Engineer: The target is a RelE/ParE family toxin from an Aeromonas type II toxin-antitoxin system, and the binder is a nanobody.

Target sequence: MNQYYNVQLTDTAINSLAICQNYKAKQLGGDFVAAKAAIAALATSAQNDLASRPLSFPLCMTAVEYGMDNVRERISKDGYRTLFTLDEGTNTVYITLVLHQKQNIVQALYTHCIIR

Starting nanobody: QVQLVESGGGSVQAGGSLRLSCAASGRTLSRYTMAWFRQAPGKERENVAVITALFDIIYYAESVKGRFTISRDNAKNTVYLQMNSLKPEDTAVYYCAATKSRTLIGLYPSDYDYWGQGTQVTVSS

Structure prediction before any mutation:
């Protein structure tokens, strides 16, 4: 592993992870401990992949349709999308949004002011 | 400003246990990502454990997984490192570090803004 990126969260990503945790807790009958652990595992797995191989993940085609060709996505095994951008000049990955694939991605992009 | 003071270091036989404490003053640690690092003679400072401000995500270096536990007590403004099943290779100066940075899991010394002065841990065979 010869190249290596710093992974950072934006405010929108932090807010979106909190939303993911709340929905997960409801699915688990209010088990907030298990929900927090699941979202922590998601975030840790995303950091590992994005720190080492961010360019192996495809562009988010929804963002491309709205004129943003610099947003990429990682989809977890259980259906969570992690949207991110890459700054090669600083070797930094910015996680911009995390949502489940059943959520409306276009509405989430507008709500968090990622598009427009 | 955040000031960090480590304590609990010392000498112990292999297989023994120690509990390190990191007390903070100046500001409440609840919104900080906290980490333990260690530096053995002739080696670079390396991450041991992290507990993030966001979601209490916990990370351990592979060499200490299953043996060390990081925790925080916000009421006492203190972070702990419980070290069990200690080995001679755990001998090092242990440092507590803190940051409000948005790094998801900060693994490098450059990710941290505040540092303690360190506490020596020596594990004899």
């Amino acid at each position: 592993m010869n190249q290596y990126y710093n992974v950072q969260l934006t405010d929108t990503a932090i807010n979106s992870l909190a939303i993911c945790q709340n929905y997960k807790a409801k699915q688990l009958g209010g088990d907030f401990v298990a929900a927090k652990a699941a979202i922590a595992a998601l975030a840790t797995s995303a950091q590992n992949d994005l720190a080492s191989r961010p360019l192996s993940f495809p562009l988010c085609m929804t963002a491309v349709e709205y004129g943003m060709d610099n947003v990429r996505e990682r989809i977890s095994k259980d259906g969570y999308r992690t949207l991110f951008t890459l700054d090669e000049g600083t070797n930094t990955v910015y996680i911009t949004l995390v949502l489940h694939q059943k959520q409306n991605i276009v509405q989430a992009l507008y709500t968090h002011c990622i598009i427009r | 400003q955040v000031q960090l003071v480590e304590s609990g270091g010392g000498s112990v036989q292999a297989g023994g246990s120690l509990r390190l404490s990191c007390a903070a003053s100046g500001r409440t640690l609840s919104r900080y990502t906290m980490a333990w690092f260690r530096q053995a003679p002739g080696k670079e400072r390396e991450n041991v454990a992290v507990i993030t401000a966001l979601f209490d995500i916990i990370y351990y270096a592979e060499s200490v997984k299953g043996r060390f536990t990081i925790s925080r007590d916000n009421a006492k403004n203190t972070v702990y490192l419980q070290m069990n099943s200690l080995k001679p290779e755990d001998t090092a100066v242990y440092y507590c570090a803190a940051t409000k940075s948005r790094t998801l899991i900060g693994l490098y010394p450059s990710d941290y803004d505040y540092w303690g002065q360190g506490t020596q841990v020596t594990v004899s065979s």

How does the starting design sit?

Analyst: It has no reliable placement on the target. All the structures and outcomes here are computed predictions, with no experimental check behind them. Numbering runs sequentially along each chain, without an antibody scheme, and each design is compared with the baseline, the best design up to that point.

Engineer: What does Leu54Tyr do in the nanobody's CDR2?

Analyst: It outperforms the start in silico by a wide margin and becomes the baseline. The nanobody now settles into a pose, with Tyr54 against Ile14 on a target helix. The broad aromatic ring plausibly covers that hydrophobic side chain better than leucine can.

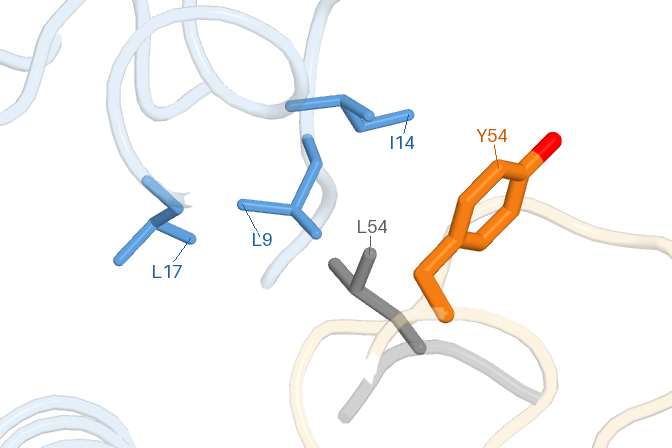
Leu54Tyr beside target Leu9, Ile14 and Leu17, with the old side chain gray, the new one orange and target residues blue. In every panel, a dashed line is a polar contact in that particular model; the description keeps to bonds found in a majority of the models.

Engineer: And next door, Phe55Ile?

Analyst: That is a poorer predicted binder, so Phe55 stays. Phenylalanine spans target Ile14, Leu17 and Ala18, whereas isoleucine misses Ile14. In CDR3, Arg102 also stops packing on target Leu9, and Leu107 on target Gln47. A smaller, branched side chain seems unable to cover the whole patch.

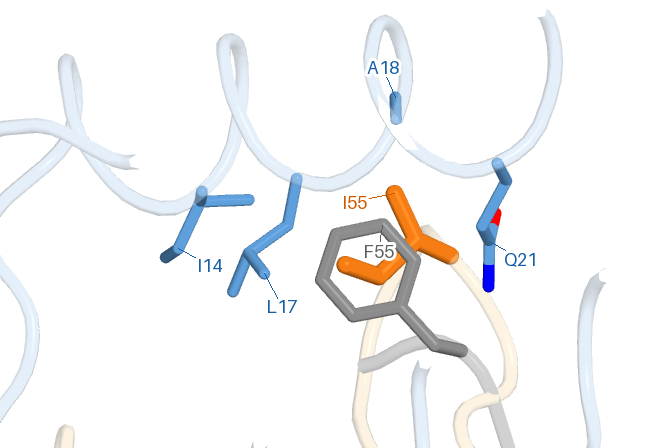
Phe55Ile with target Ile14, Leu17, Ala18 and Gln21.

Engineer: How about Leu104Ile in CDR3?

Analyst: It is predicted to weaken binding sharply, and no dependable pose remains. Leu104 forms a backbone-to-backbone hydrogen bond with target Val7 and nestles among target Val7, Leu9, Ala43, Ala46, Gln47 and Ile95, between strands and a helix. Isoleucine is just as greasy but branches nearer the backbone, so shape is probably what this pocket selects for.

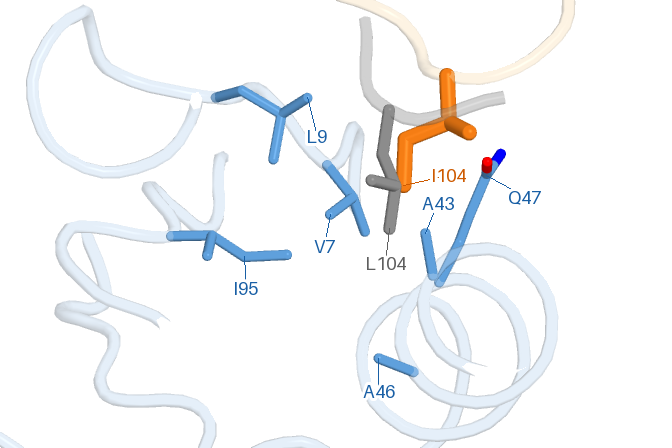
Leu104Ile among target Val7, Leu9, Ala43, Ala46, Gln47 and Ile95.

Engineer: Back in CDR2, what about Tyr59His?

Analyst: Predicted binding is essentially unchanged, and the baseline stands. Tyrosine rests against target Thr44, while the smaller histidine only grazes it. That contact apparently contributes little.

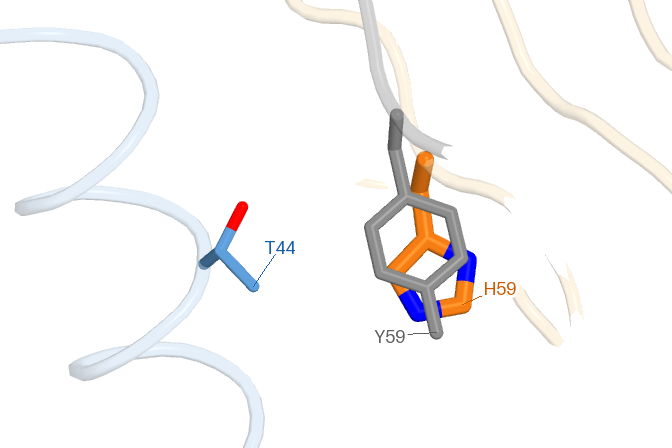
Tyr59His near target Thr44.

Engineer: Suppose Phe55Trp comes together with Thr103Glu in CDR3.

Analyst: The pair underperforms badly in silico and leaves no clear pose. The baseline has Phe55 on its hydrophobic patch and Thr103 hydrogen-bonded to the backbone of target Val7. Tryptophan may be too bulky, or glutamate's charge may be unwelcome beside the strand, but the two effects cannot be separated.

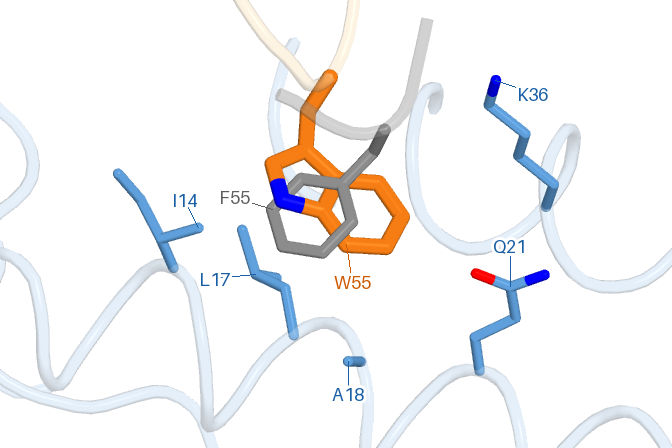
Phe55Trp with target Ile14, Leu17, Ala18, Gln21 and Lys36.

Engineer: What about Thr103Ile with Tyr108Arg, both in CDR3?

Analyst: This is a better predicted binder, and both changes enter the baseline. Ile103 gives up threonine's hydrogen bond and only brushes the target strand from Asn6 to Leu9. Position 108 moves from target Met1 and Gln3 to Tyr4, whose aromatic ring is a reasonable partner for arginine. Nanobody Ile57 gains packing on target Ala43, while Arg102 loses its packing on target Leu9 and Leu107 leaves target Gln47. These mixed contacts don't clearly explain the gain, and neither change can be credited alone.

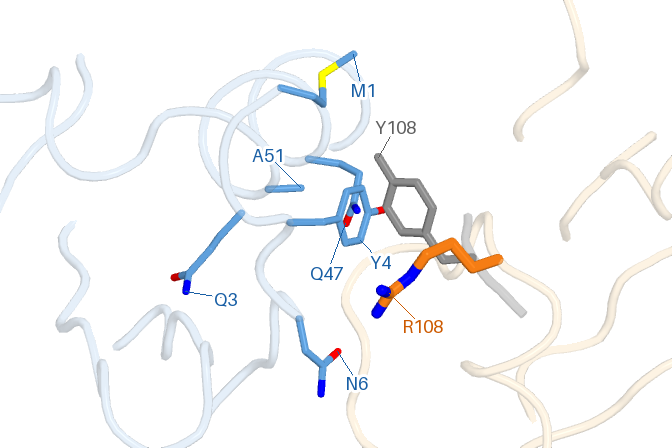
Tyr108Arg with target Met1, Gln3, Tyr4, Asn6, Gln47 and Ala51.

Engineer: And the combination of Ile58Thr, Tyr59His and Arg108Gln?

Analyst: Together they are predicted to strengthen binding, so all three carry forward. In CDR2, position 58 loses its faint touch on target Ala40, His59 only skims target Thr44, and Ile57 comes off target Ala43. Gln108 still lies against target Tyr4. Nanobody Asp111 now packs on and hydrogen-bonds to that tyrosine, and Leu107 returns to target Gln47. A better-seated CDR3 may explain the gain, though no single change is shown to cause it.

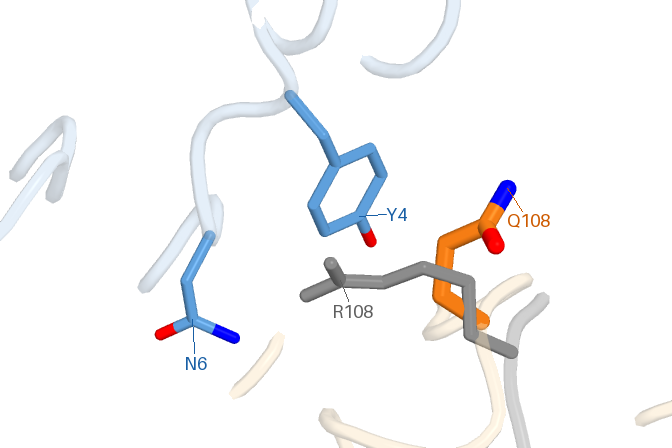
Arg108Gln beside target Tyr4 and Asn6.

Engineer: How does Phe55Glu fare with Ser110Asp in CDR3?

Analyst: It is a far poorer predicted binder, with no settled pose. Ser110 has only a glancing contact with target Tyr4, whereas Phe55 covers target Ile14, Leu17 and Ala18. Putting a carboxylate on that nonpolar surface is the likelier problem, but Asp110 may contribute.

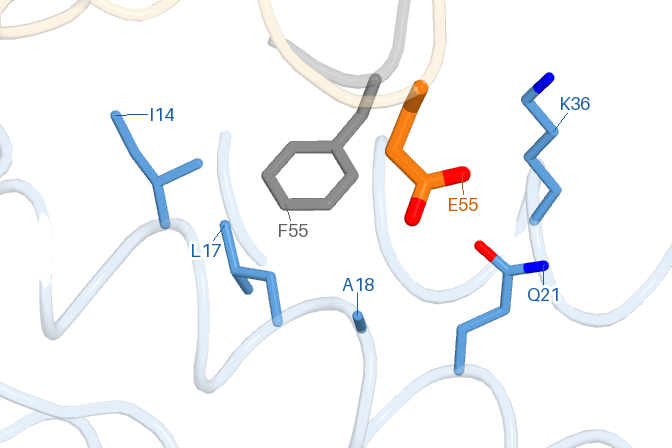
Phe55Glu with target Ile14, Leu17, Ala18, Gln21 and Lys36.

Engineer: What does Phe55Ile do on this baseline?

Analyst: It underperforms in silico here too. Of phenylalanine's three partners, isoleucine keeps only target Leu17, though it adds a backbone hydrogen bond to target Gln21. Nanobody Ile57 picks up target Ala43, but Leu104 loses target Ala46 and Ile95, and Leu107 loses target Gln47. The ring may help hold both loops in position.

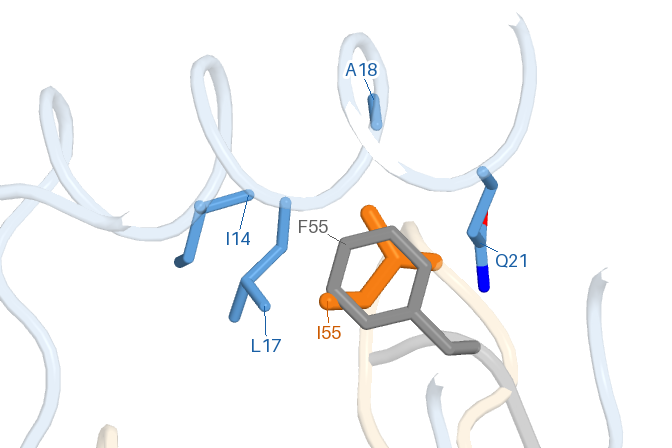
Phe55Ile on the updated baseline, with target Ile14, Leu17, Ala18 and Gln21.

Engineer: What happens with Arg102Pro in CDR3?

Analyst: It comes out about level in silico, so Arg102 stays. Arginine makes a salt bridge with target Asp11 and a backbone-to-backbone hydrogen bond with target Leu9. Proline keeps the backbone bond but loses the bridge, and Leu104 slips off target Ile95. The charge pair looks dispensable, although proline's rigidity could be compensating for it.

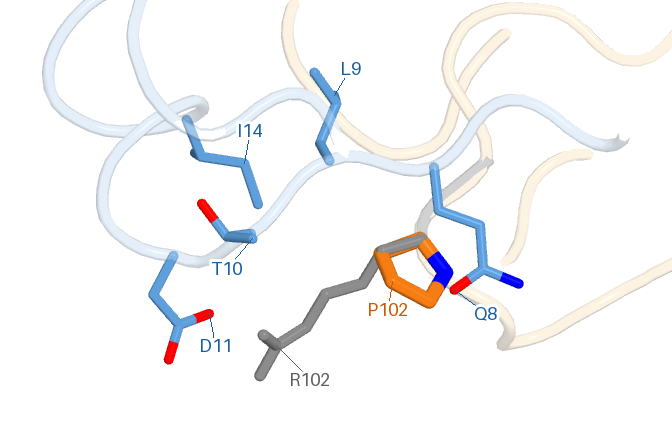
Arg102Pro with target Gln8, Leu9, Thr10, Asp11 and Ile14.

Engineer: And Asp111Lys, further along CDR3?

Analyst: That is predicted to weaken binding greatly. Aspartate hydrogen-bonds to target Tyr4 and Asn6 and packs on Tyr4, while lysine engages only Asn6. Nanobody Gln108 also leaves target Tyr4, Leu107 leaves target Gln47 and Leu104 leaves target Ile95, with Ile57 gaining target Ala43. A short hydrogen-bond acceptor seems to secure this end of the loop in a way a long, positive donor cannot.

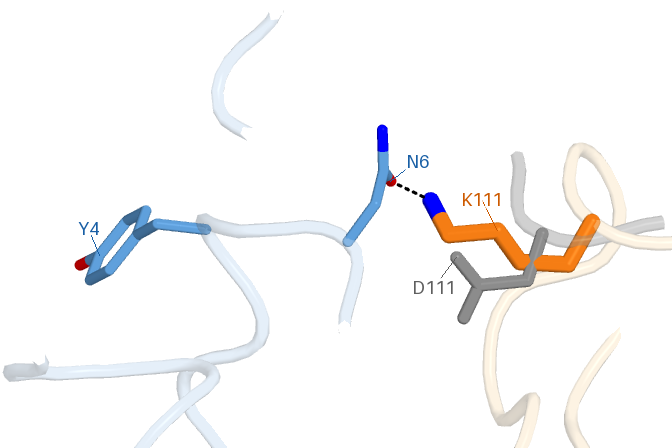
Asp111Lys beside target Tyr4 and Asn6.

Engineer: How about Arg102Leu with Ile105Ser, both in CDR3?

Analyst: The design underperforms heavily in silico and has no trustworthy pose. In the baseline, Arg102 bonds to target Leu9 and Asp11, and Ile105 lies on target Ala43, Thr44 and Gln47. Since proline at 102 manages without the salt bridge, suspicion falls on small, polar serine uncovering that helix face. Leucine isn't cleared, though.

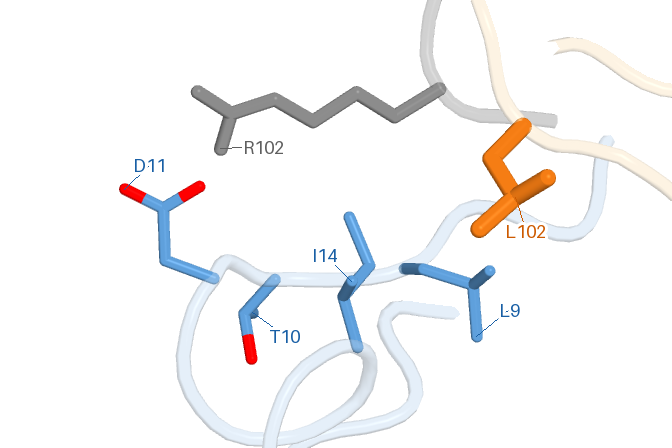
Arg102Leu laid onto the baseline's pose, with target Leu9, Thr10, Asp11 and Ile14.

Engineer: What if Gln108Tyr restores the starting residue?

Analyst: The result is a much poorer predicted binder. Tyrosine packs on target Tyr4 as glutamine does, but nanobody Asp111 loses both its hydrogen bond and its packing there. Ile57 reaches target Ala43 without making up for it. The bulkier ring may keep Asp111 from its partner, so a contact can survive while its neighbor suffers.

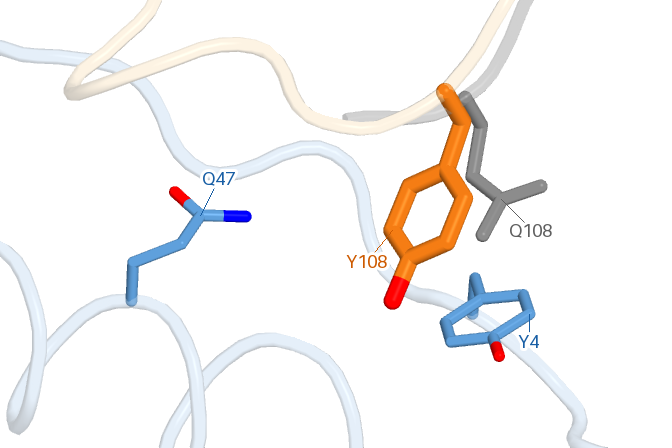
Gln108Tyr with target Tyr4 and Gln47.

Engineer: What about Ile103Arg with Leu107Thr in CDR3?

Analyst: Predicted binding weakens steeply. Where isoleucine only brushes the strand, Arg103 packs on and hydrogen-bonds to target Asn6. Thr107 gives up leucine's contact with target Gln47 and merely grazes target Tyr4. Nanobody Asp111 loses its bond to Asn6 and its packing on Tyr4, and Leu104 loses target Ile95, while Ile57 gains target Ala43. Arginine may compete with Asp111 for Asn6, but either change could be responsible.

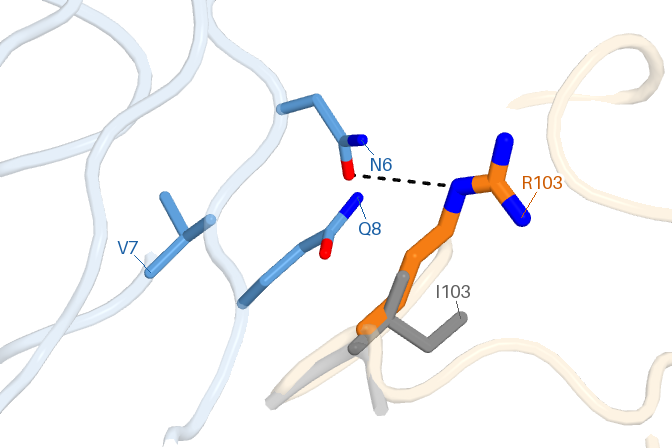
Ile103Arg, from the design that includes Leu107Thr, with target Asn6, Val7 and Gln8.

Engineer: And Ile103Arg by itself?

Analyst: It also falls far below the baseline in silico, so arginine alone is enough to do damage. It makes only faint contact with target Asn6 and Val7, and the pose shifts. Nanobody Asp56 gains packing and a salt bridge with target Lys36, and Arg102 meets target Ile14. However, Phe55 loses Ile14, and Leu104 loses target Ala46 and Ile95. A long, charged side chain seems to fit poorly along this strand, and the new salt bridge doesn't offset the disturbed packing.

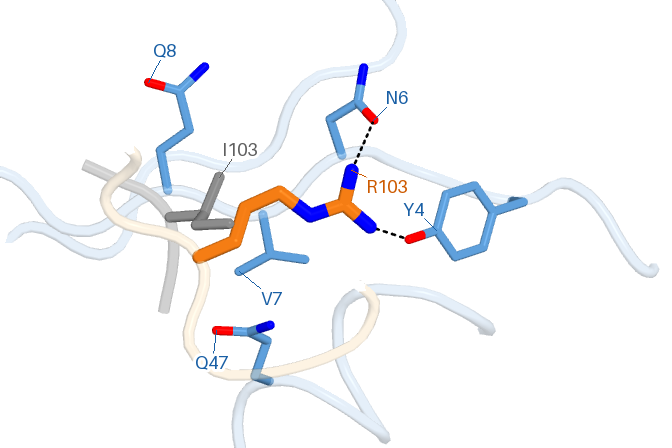
Ile103Arg with target Tyr4, Asn6, Val7, Gln8 and Gln47.

Engineer: What comes of Tyr54Val, Arg102Gly and Ile103Arg together?

Analyst: They are predicted to weaken binding severely, and the nanobody has no definite placement. The design removes the ring that covers target Ile14, puts flexible glycine where the backbone pairs with target Leu9, and drops the salt bridge to target Asp11. It also carries the arginine that is harmful alone, so the cost of the other two changes is unknown.

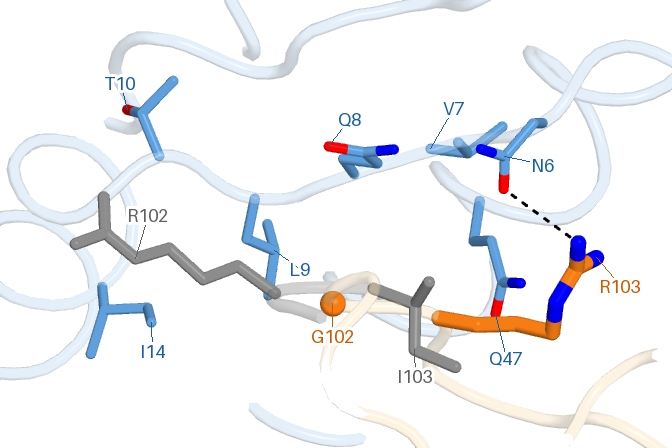
Arg102Gly and Ile103Arg with target Asn6, Val7, Gln8, Leu9, Thr10, Ile14 and Gln47.

Engineer: And Phe55Arg with His59Asp and Leu107Gln?

Analyst: That is a far poorer predicted binder, without a reliable pose. In the baseline, Phe55 covers the hydrophobic helix patch, His59 grazes target Thr44 and Leu107 leans on target Gln47. Trading two nonpolar contact residues for charged or polar ones probably costs most, though the blame cannot be divided.

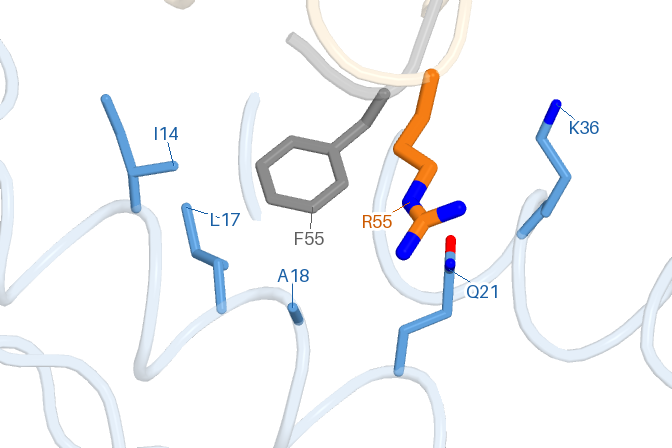
Phe55Arg laid onto the baseline's pose, with target Ile14, Leu17, Ala18, Gln21 and Lys36.

Engineer: Which design comes out best overall?

Analyst: The one carrying Leu54Tyr, Ile58Thr, Tyr59His, Thr103Ile and Tyr108Gln relative to the start. It is a far better predicted binder than the starting nanobody, though its modelled interface is only moderately certain.

Final sequence: QVQLVESGGGSVQAGGSLRLSCAASGRTLSRYTMAWFRQAPGKERENVAVITAYFDITHYAESVKGRFTISRDNAKNTVYLQMNSLKPEDTAVYYCAATKSRILIGLQPSDYDYWGQGTQVTVSS

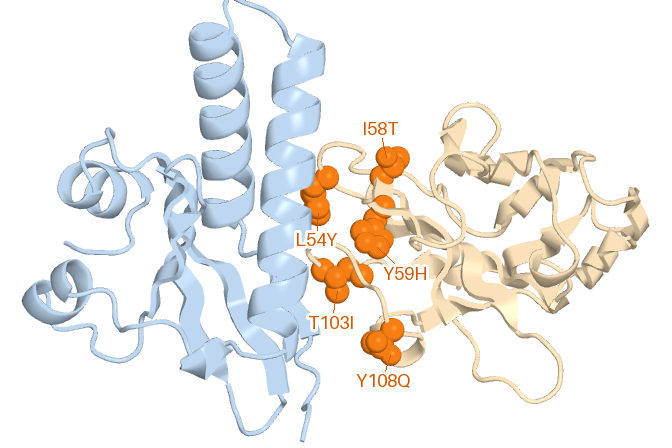
The whole final complex, with the target pale blue, the nanobody pale orange and side chains that differ from the start as orange spheres.

Engineer: So what does this target want from a binder?

Analyst: The predictions favor aromatic rings in CDR2, with Tyr54 on target Ile14 and Phe55 across target Ile14, Leu17 and Ala18. In CDR3 they favor leucine at 104, filling the pocket between strands and helix, and backbone hydrogen bonds from positions 102 and 104 to target Leu9 and Val7. Nonpolar Ile57, Ile105 and Leu107 cover the target helix from Ala40 to Gln47, although none is changed in isolation. Around target Tyr4 and Asn6, the preference is for a short acceptor such as Asp111, with glutamine at 108. There is some freedom at 59, which accepts histidine, and at 102, which accepts proline.

The predictions argue against isoleucine at 55 or 104, arginine at 103, lysine at 111 and a return to tyrosine at 108. Charged or polar replacements at 55, 105 and 107 also look risky, though that evidence comes only from combined changes. A new hydrogen bond or salt bridge is not worth pursuing here if it disturbs the hydrophobic packing.